Designing a nanobody against a DUF4160 protein

The target is a DUF4160 domain-containing protein from Hyphomicrobiales.

Target sequence: MPEIVRLNQCRICIYPGDHVPPHFHVRGPGWTASIQIGSFQVLKGSGPKSALEEAIRWARMPANLHRLCDEWRRLNERD

Starting nanobody, numbered sequentially along the chain: QVQLQESGGGLVQAGGSLRLSCTTSGFTFGLYFMSWFRQAPGEEREFVGEILVETGSPRYADSVKGRFTISRDNAKNTFYLQMNSLKTEDTAVYYCARRDLSRARRKGLRAYDPWGQGTQVTVSS

This is the structural model for those sequences.
Amino acid sequence: MPEIVRLNQCRICIYPGDHVPPHFHVRGPGWTASIQIGSFQVLKGSGPKSALEEAIRWARMPANLHRLCDEWRRLNERD
Amino acid sequence: QVQLQESGGGLVQAGGSLRLSCTTSGFTFGLYFMSWFRQAPGEEREFVGEILVETGSPRYADSVKGRFTISRDNAKNTFYLQMNSLKTEDTAVYYCARRDLSRARRKGLRAYDPWGQGTQVTVSS
Repeated sequence: MPEIVRLNQCRICIYPGDHVPPHFHVRGPGWTASIQIGSFQVLKGSGPKSALEEAIRWARMPANLHRLCDEWRRLNERD
Repeated sequence: QVQLQESGGGLVQAGGSLRLSCTTSGFTFGLYFMSWFRQAPGEEREFVGEILVETGSPRYADSVKGRFTISRDNAKNTFYLQMNSLKTEDTAVYYCARRDLSRARRKGLRAYDPWGQGTQVTVSS
């Protein structure tokens, strides 16, 4: 499972072979959520508000957002 | 239908500078890269650099890092490629292209739509 980064309250992962729209997974003890890259809307699952906010804050930083887009491209595009 | 148009190409001496422009007719809301590619005669199109439209965050191919800079003009739907310290091996047709990550099932050059028509850059020694 490709872990992108480990934060204080959660981990951020992007899985290979996943479906559009581009998204990342936020994981913590006993919970997981998927969040759309760009809009940062929760697509599935749930988690503690503070953990999801930490993950989104990290993901909104320009270099980090670029890294998420790169990893999605690398792991989920075909041909 | 979104269109891209490059301009600013020309003849320049090695060591010189040139600034290319890529003007877009607009974007729908989405997650986009705007990318620059180049193609020398007999070669495949080669990635030069990109900018993530939402944040303005750029990335560059190793061959141009430190010499080329990508930027945008938020008010004009225009993206720039500033090329400094040009070398003869930079001679190519330069293209801008858009990639919509929300439709990301294709890889490589097929992931880009639309493409500009290209602008020639010739670097003489």

Every structure and every effect on binding described here is a computed prediction, not a measurement.

Does pairing R59F with R105S make the nanobody less effective at binding? Yes, it is predicted to bind less well than the template, meaning the best design so far, here the starting sequence. In the template, R59 in the CDR2 loop forms a salt bridge with target D70 and lies near the like charge of target R73, while R105 in CDR3 grazes target R78. The variant cannot be placed reliably on the target, so its contacts offer no explanation. Neither substitution is kept.

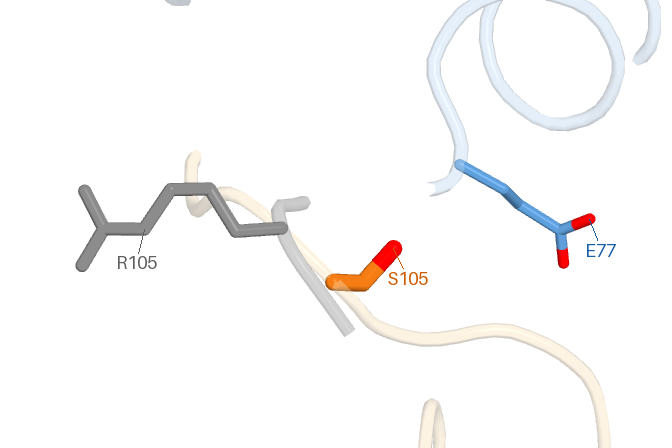
R105S near target E77, with the old side chain in gray, the new one in orange and the target in blue. Only one of the repeated predictions is pictured each time, with dashes for its possible hydrogen bonds; the description keeps to bonds found in a majority of the models.

Does F33V with R59E raise, lower or preserve binding? It lowers predicted binding, and the pair is dropped. F33 in CDR1 rests against H66, C69 and R73, successive turns along one face of a target helix. No dependable complex emerges for the variant, but valine would cover less of that face, and glutamate at binder position 59 would bring a negative charge toward target D70. Either could be responsible.

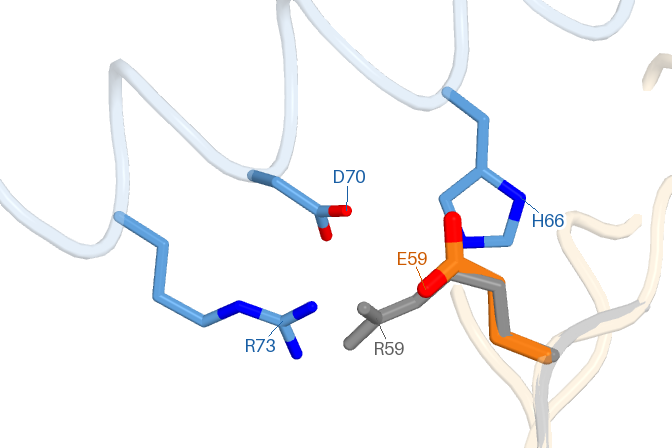
R59E with target H66, D70 and R73, the variant laid onto the template's pose.

Should I prioritize F33S with P58L when choosing which binders to make? No, predicted binding falls, so the template stays. Serine replaces the aromatic ring on the target helix with a small polar group, while leucine replaces a CDR2 proline that only brushes target H66. Losing the ring seems the likelier cause, but the substitutions come together and the variant's position on the target is uncertain.

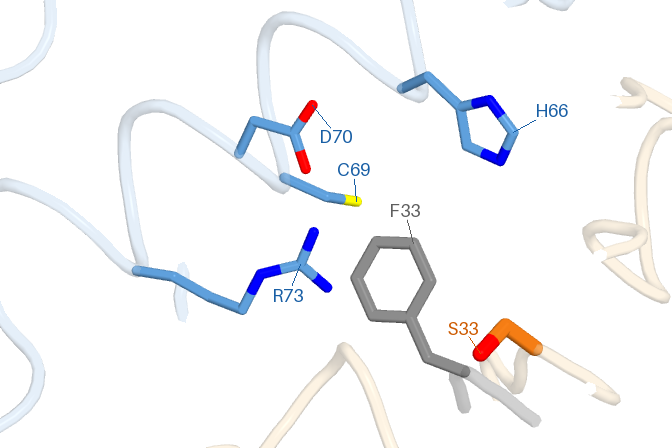
F33S with target H66, C69, D70 and R73.

What does L52W do to complex formation? It is predicted to disfavour it, and leucine stays. L52 in CDR2 sits against target L65 and C69, a hydrophobic patch on the same helix. Tryptophan is also hydrophobic but much bulkier, so it may not fit there. With no trustworthy pose for the variant, that remains an inference.

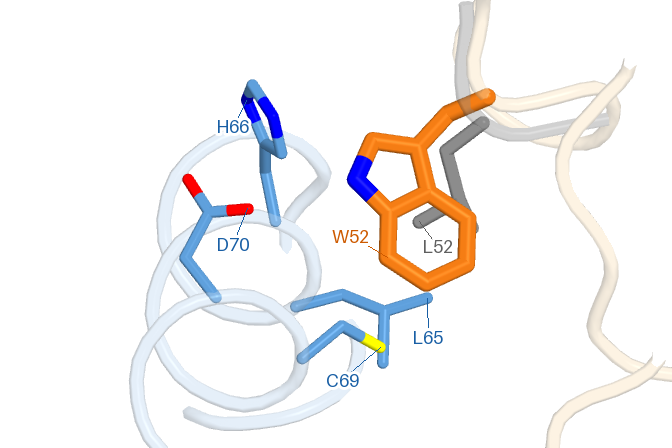
L52W with target L65, H66, C69 and D70.

Does P58T render the binder less effective? No, it is predicted to be about equally effective. Threonine skims target H66 just as proline does, which suggests that the proline ring is not essential. Elsewhere, binder R105 gains contact with target N76, to no evident benefit. The template is unchanged.

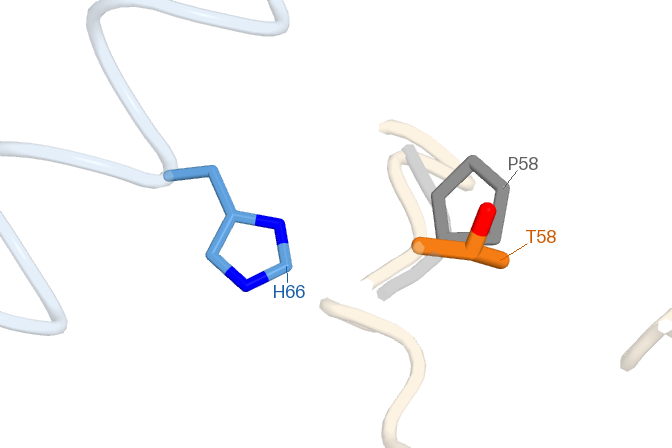
P58T beside target H66.

Is binding raised, lowered or preserved by R59N with R105S? It is roughly preserved in the prediction, and the pair is not adopted. N59 gives up the salt bridge to target D70, sheds the like charge near target R73 and lightly touches target H66. S105 forms a backbone-to-backbone hydrogen bond with target R78. This variant differs from the first trial's only at position 59, so the trouble there appears to be the phenylalanine itself more than the missing salt bridge.

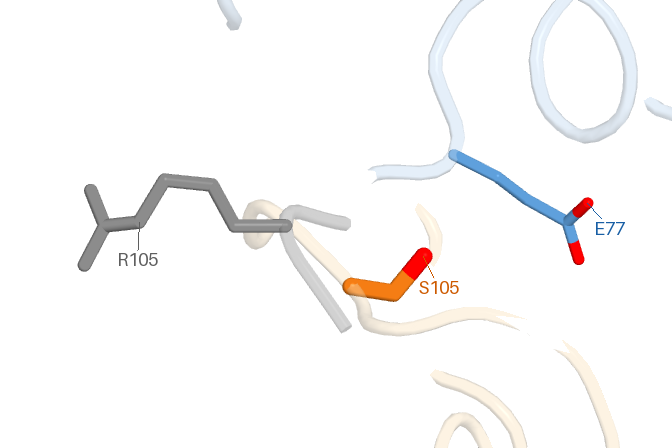
R105S near target E77.

Does A104Y deserve priority? Not particularly, since predicted binding is about the same. A104 in CDR3 has glancing contact with target V20 and E77, and the much larger tyrosine finds no lasting partner at all, although binder R105 again settles against target N76. Position 104 seems to lie at the edge of the interface, where extra bulk adds little. The template keeps its alanine.

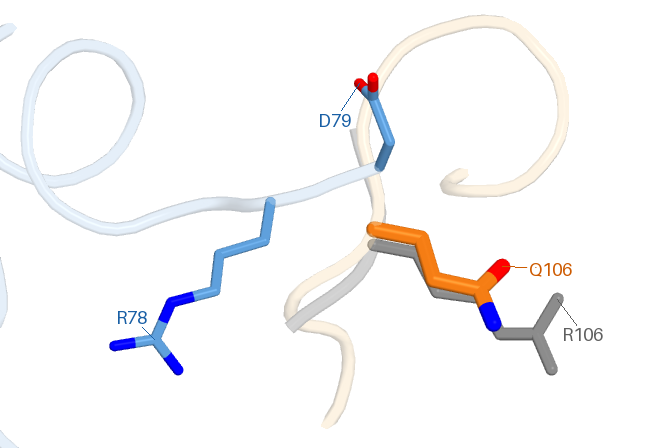
A104Y with target W72 and E77.

How does L101P affect complex formation? Complex formation is predicted to be disfavoured. L101 in CDR3 lies against target C69, and the proline variant has no reliable bound arrangement. Proline offers less hydrophobic reach than leucine and also restricts the backbone, so it may cost both the contact and the shape of the loop. It is not carried forward.

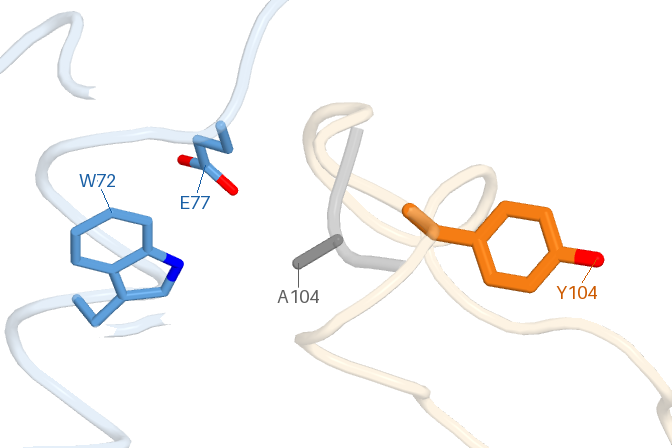
L101P with target P22, C69 and E77.

Does R99Y make the nanobody a less effective binder? No, it is predicted to be far more effective. R99 in CDR3 makes a salt bridge with target E77, but it also presses against target R73, putting two positive charges together. Tyrosine gives up the bridge and keeps the packing on R73. Binder F33 now reaches target D70 as well, and binder Y112 gains a hydrogen bond to target R73. Aromatic rings are good partners for arginine, so the likely lesson is that replacing a repulsive neighbour with a compatible one can be worth more than a salt bridge. The R99Y variant becomes the template.

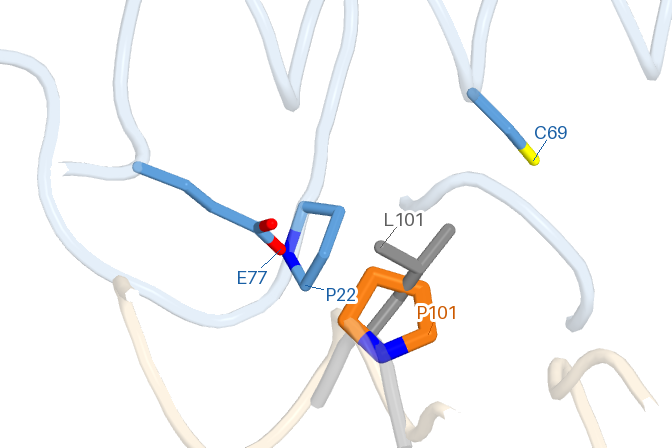
L101P is replaced here by no further view.



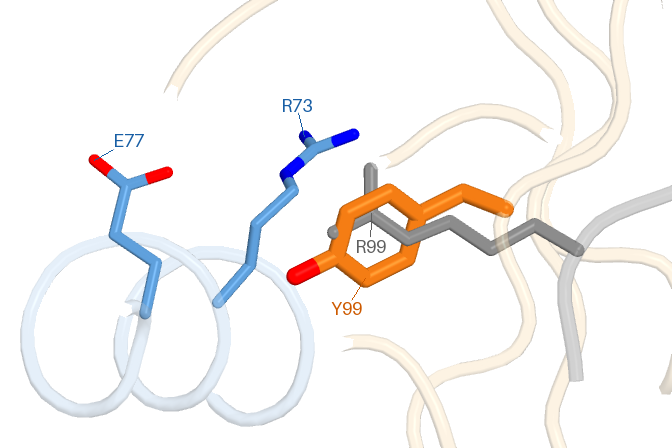
R99Y with target R73 and E77.

Does L101Q raise, lower or preserve binding? It lowers predicted binding sharply and is discarded. In the new template, L101 touches both C69 and W72 of the target, whereas glutamine holds on to C69 alone. Binder F33 also loses its packing on target D70, and binder S57 its packing on target P62. A polar amide is probably a poor match for this hydrophobic surface.

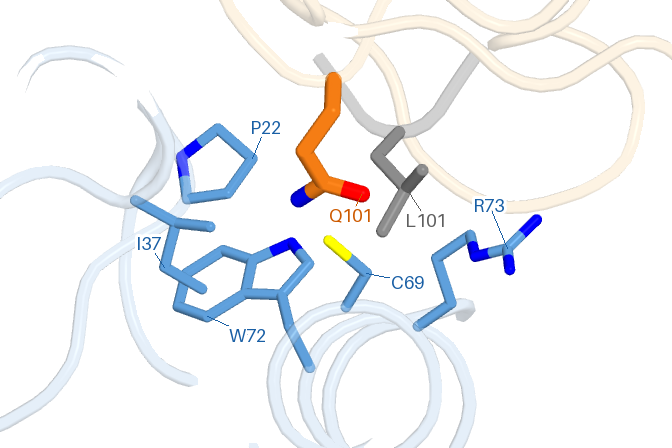
L101Q with target P22, I37, C69, W72 and R73.

Should I move E54L up the list of binders to make? Yes, predicted binding rises. E54 in CDR2 only grazes target G38, while leucine brushes both G38 and L65, and the backbone of binder L101 gains a hydrogen bond to target W72. The contacts at position 54 are too light to explain much, but a nonpolar side chain plausibly suits the neighbourhood of target L65 better than a charged one. E54L joins R99Y in the template.

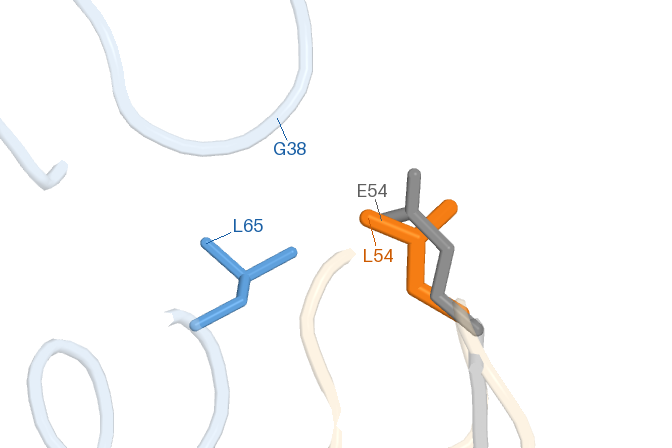
E54L with target G38 and L65.

What happens to complex formation with L101D and R110L together? It is predicted to be strongly disfavoured, and neither is kept. In the template, L101 lies on target C69 and W72, and R110, also in CDR3, forms a salt bridge with target D79. The variant yields no credible pose. A charge on that hydrophobic surface would probably be costly, in keeping with the other substitutions at position 101, but removing the salt bridge may contribute too.

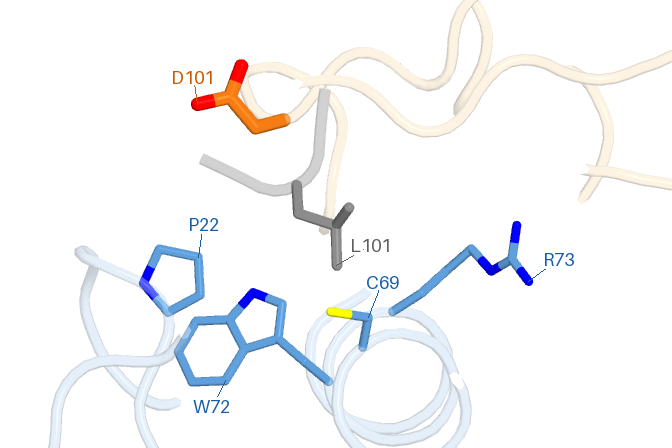
L101D with target P22, C69, W72 and R73, the variant laid onto the template's pose.

Does L52Y leave the binder less effective? Yes, far less effective by prediction, so leucine stays. Tyrosine touches the same target residues as leucine does in this template: L65, H66 and C69. The changes are around it. Binder T55 gains packing on target L65, and binder L101 on target P22 and R73, while binder L31, F33 and E50 lose their packing on target C69, D70 and H66 respectively. Taken with L52W, this suggests that a large ring here disturbs how its neighbours sit on the helix.

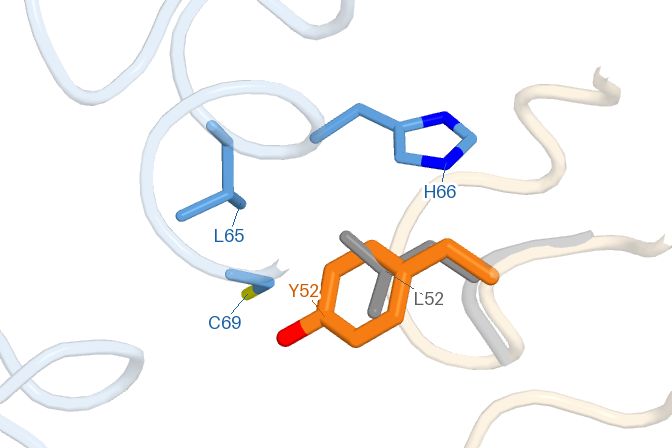
L52Y with target L65, H66 and C69.

Will L31D raise, lower or preserve binding? It lowers predicted binding by a wide margin. L31 in CDR1 nestles among target P22, I37 and C69, and aspartate leaves that hydrophobic cluster for target G38. Binder E50 also loses its hydrogen bond and packing with target H66, and binder F33 slips off target D70. Burying a carboxylate means stripping away its water, which probably explains why it cannot take leucine's place. The template retains L31.

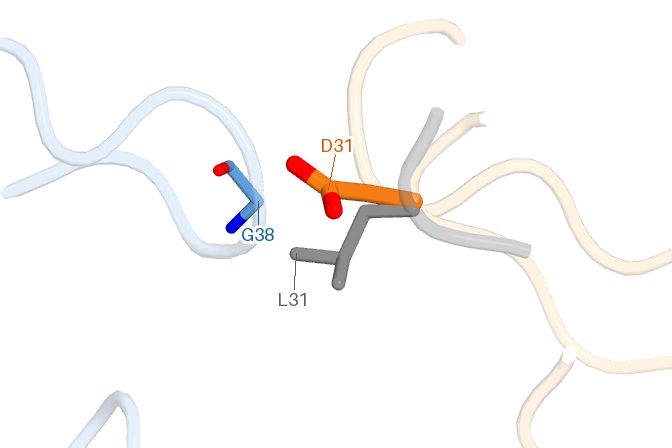
L31D near target G38, the old binder laid onto the new pose.

Is T55A with P58T worth prioritizing? Yes, binding is predicted to rise. At position 55 in CDR2, alanine rests on target P62 just as threonine does, and position 58 still only skims target H66. Binder L54 now packs properly against target L65, while binder F33 loses contact with target D70. The smaller alanine may let the loop settle closer. P58T alone makes little difference on the starting sequence, but T55A is not tested alone, so the credit belongs to the pair. Both enter the template.

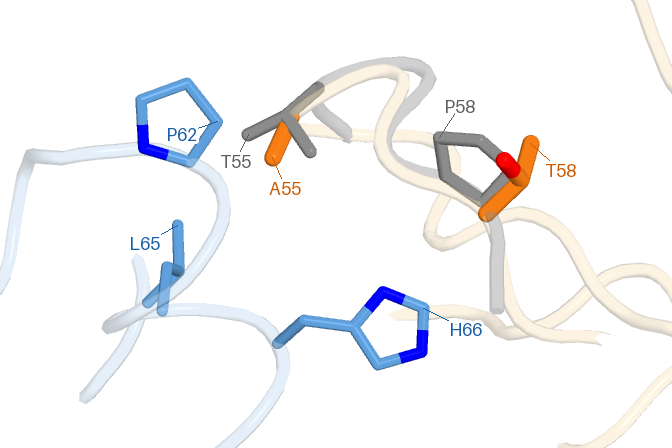
T55A and P58T with target P62, L65 and H66.

What effect does G108Q have on complex formation? It is predicted to disfavour it, and glycine stays. Both residues at this CDR3 position make only faint contact with target E77. Binder F33 regains target D70, but packing is lost between binder E50 and target H66, and between binder K107 and target R78. The local contacts do not explain the result, though glycine may allow a loop shape that glutamine resists.

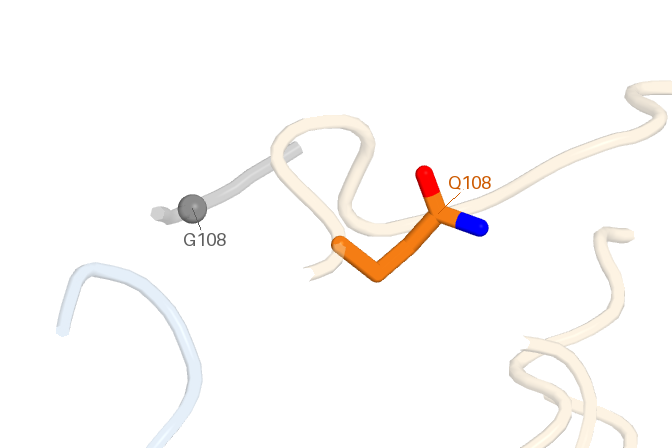
G108Q, the old binder laid onto the new pose, with no target residue close enough to be drawn.

The best design overall carries E54L, T55A, P58T and R99Y. It is predicted to bind far better than the starting nanobody, and its interface is modelled with confidence.

Final sequence: QVQLQESGGGLVQAGGSLRLSCTTSGFTFGLYFMSWFRQAPGEEREFVGEILVLAGSTRYADSVKGRFTISRDNAKNTFYLQMNSLKTEDTAVYYCARYDLSRARRKGLRAYDPWGQGTQVTVSS

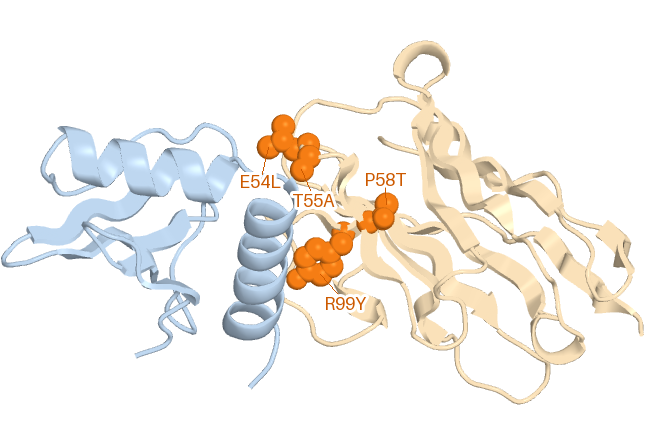
The whole final complex, with the target in pale blue, the binder in pale orange and the side chains that differ from the start as orange spheres.

What the predictions favour is a close hydrophobic fit around target C69. Binder L31, F33, L52 and L101 all meet there, with L31 extending to target P22 and I37, L52 to target L65 and H66, and L101 to target W72. Leucine is the best of the residues tried at all three of those positions. The ring of F33 also looks worth keeping, although it is only ever replaced alongside another substitution.

Beside target R73, the preference is for a neutral aromatic residue, tyrosine, at binder position 99. Binder E50 supplies a salt bridge to that same arginine and, with binder S57, hydrogen bonds to target H66, though no trial varies either one. Toward target P62 and L65, the predictions favour leucine at binder position 54, along with alanine at 55 paired with threonine at 58.

The things to avoid in the binder are a positive charge at 99, aspartate at 31, polar residues or proline at 101, large rings at 52 and probably 59, and glutamine in place of G108. Salt bridges alone are a poor guide on this target: the one from R59 appears dispensable, and trading away the one from R99 brings a large predicted gain.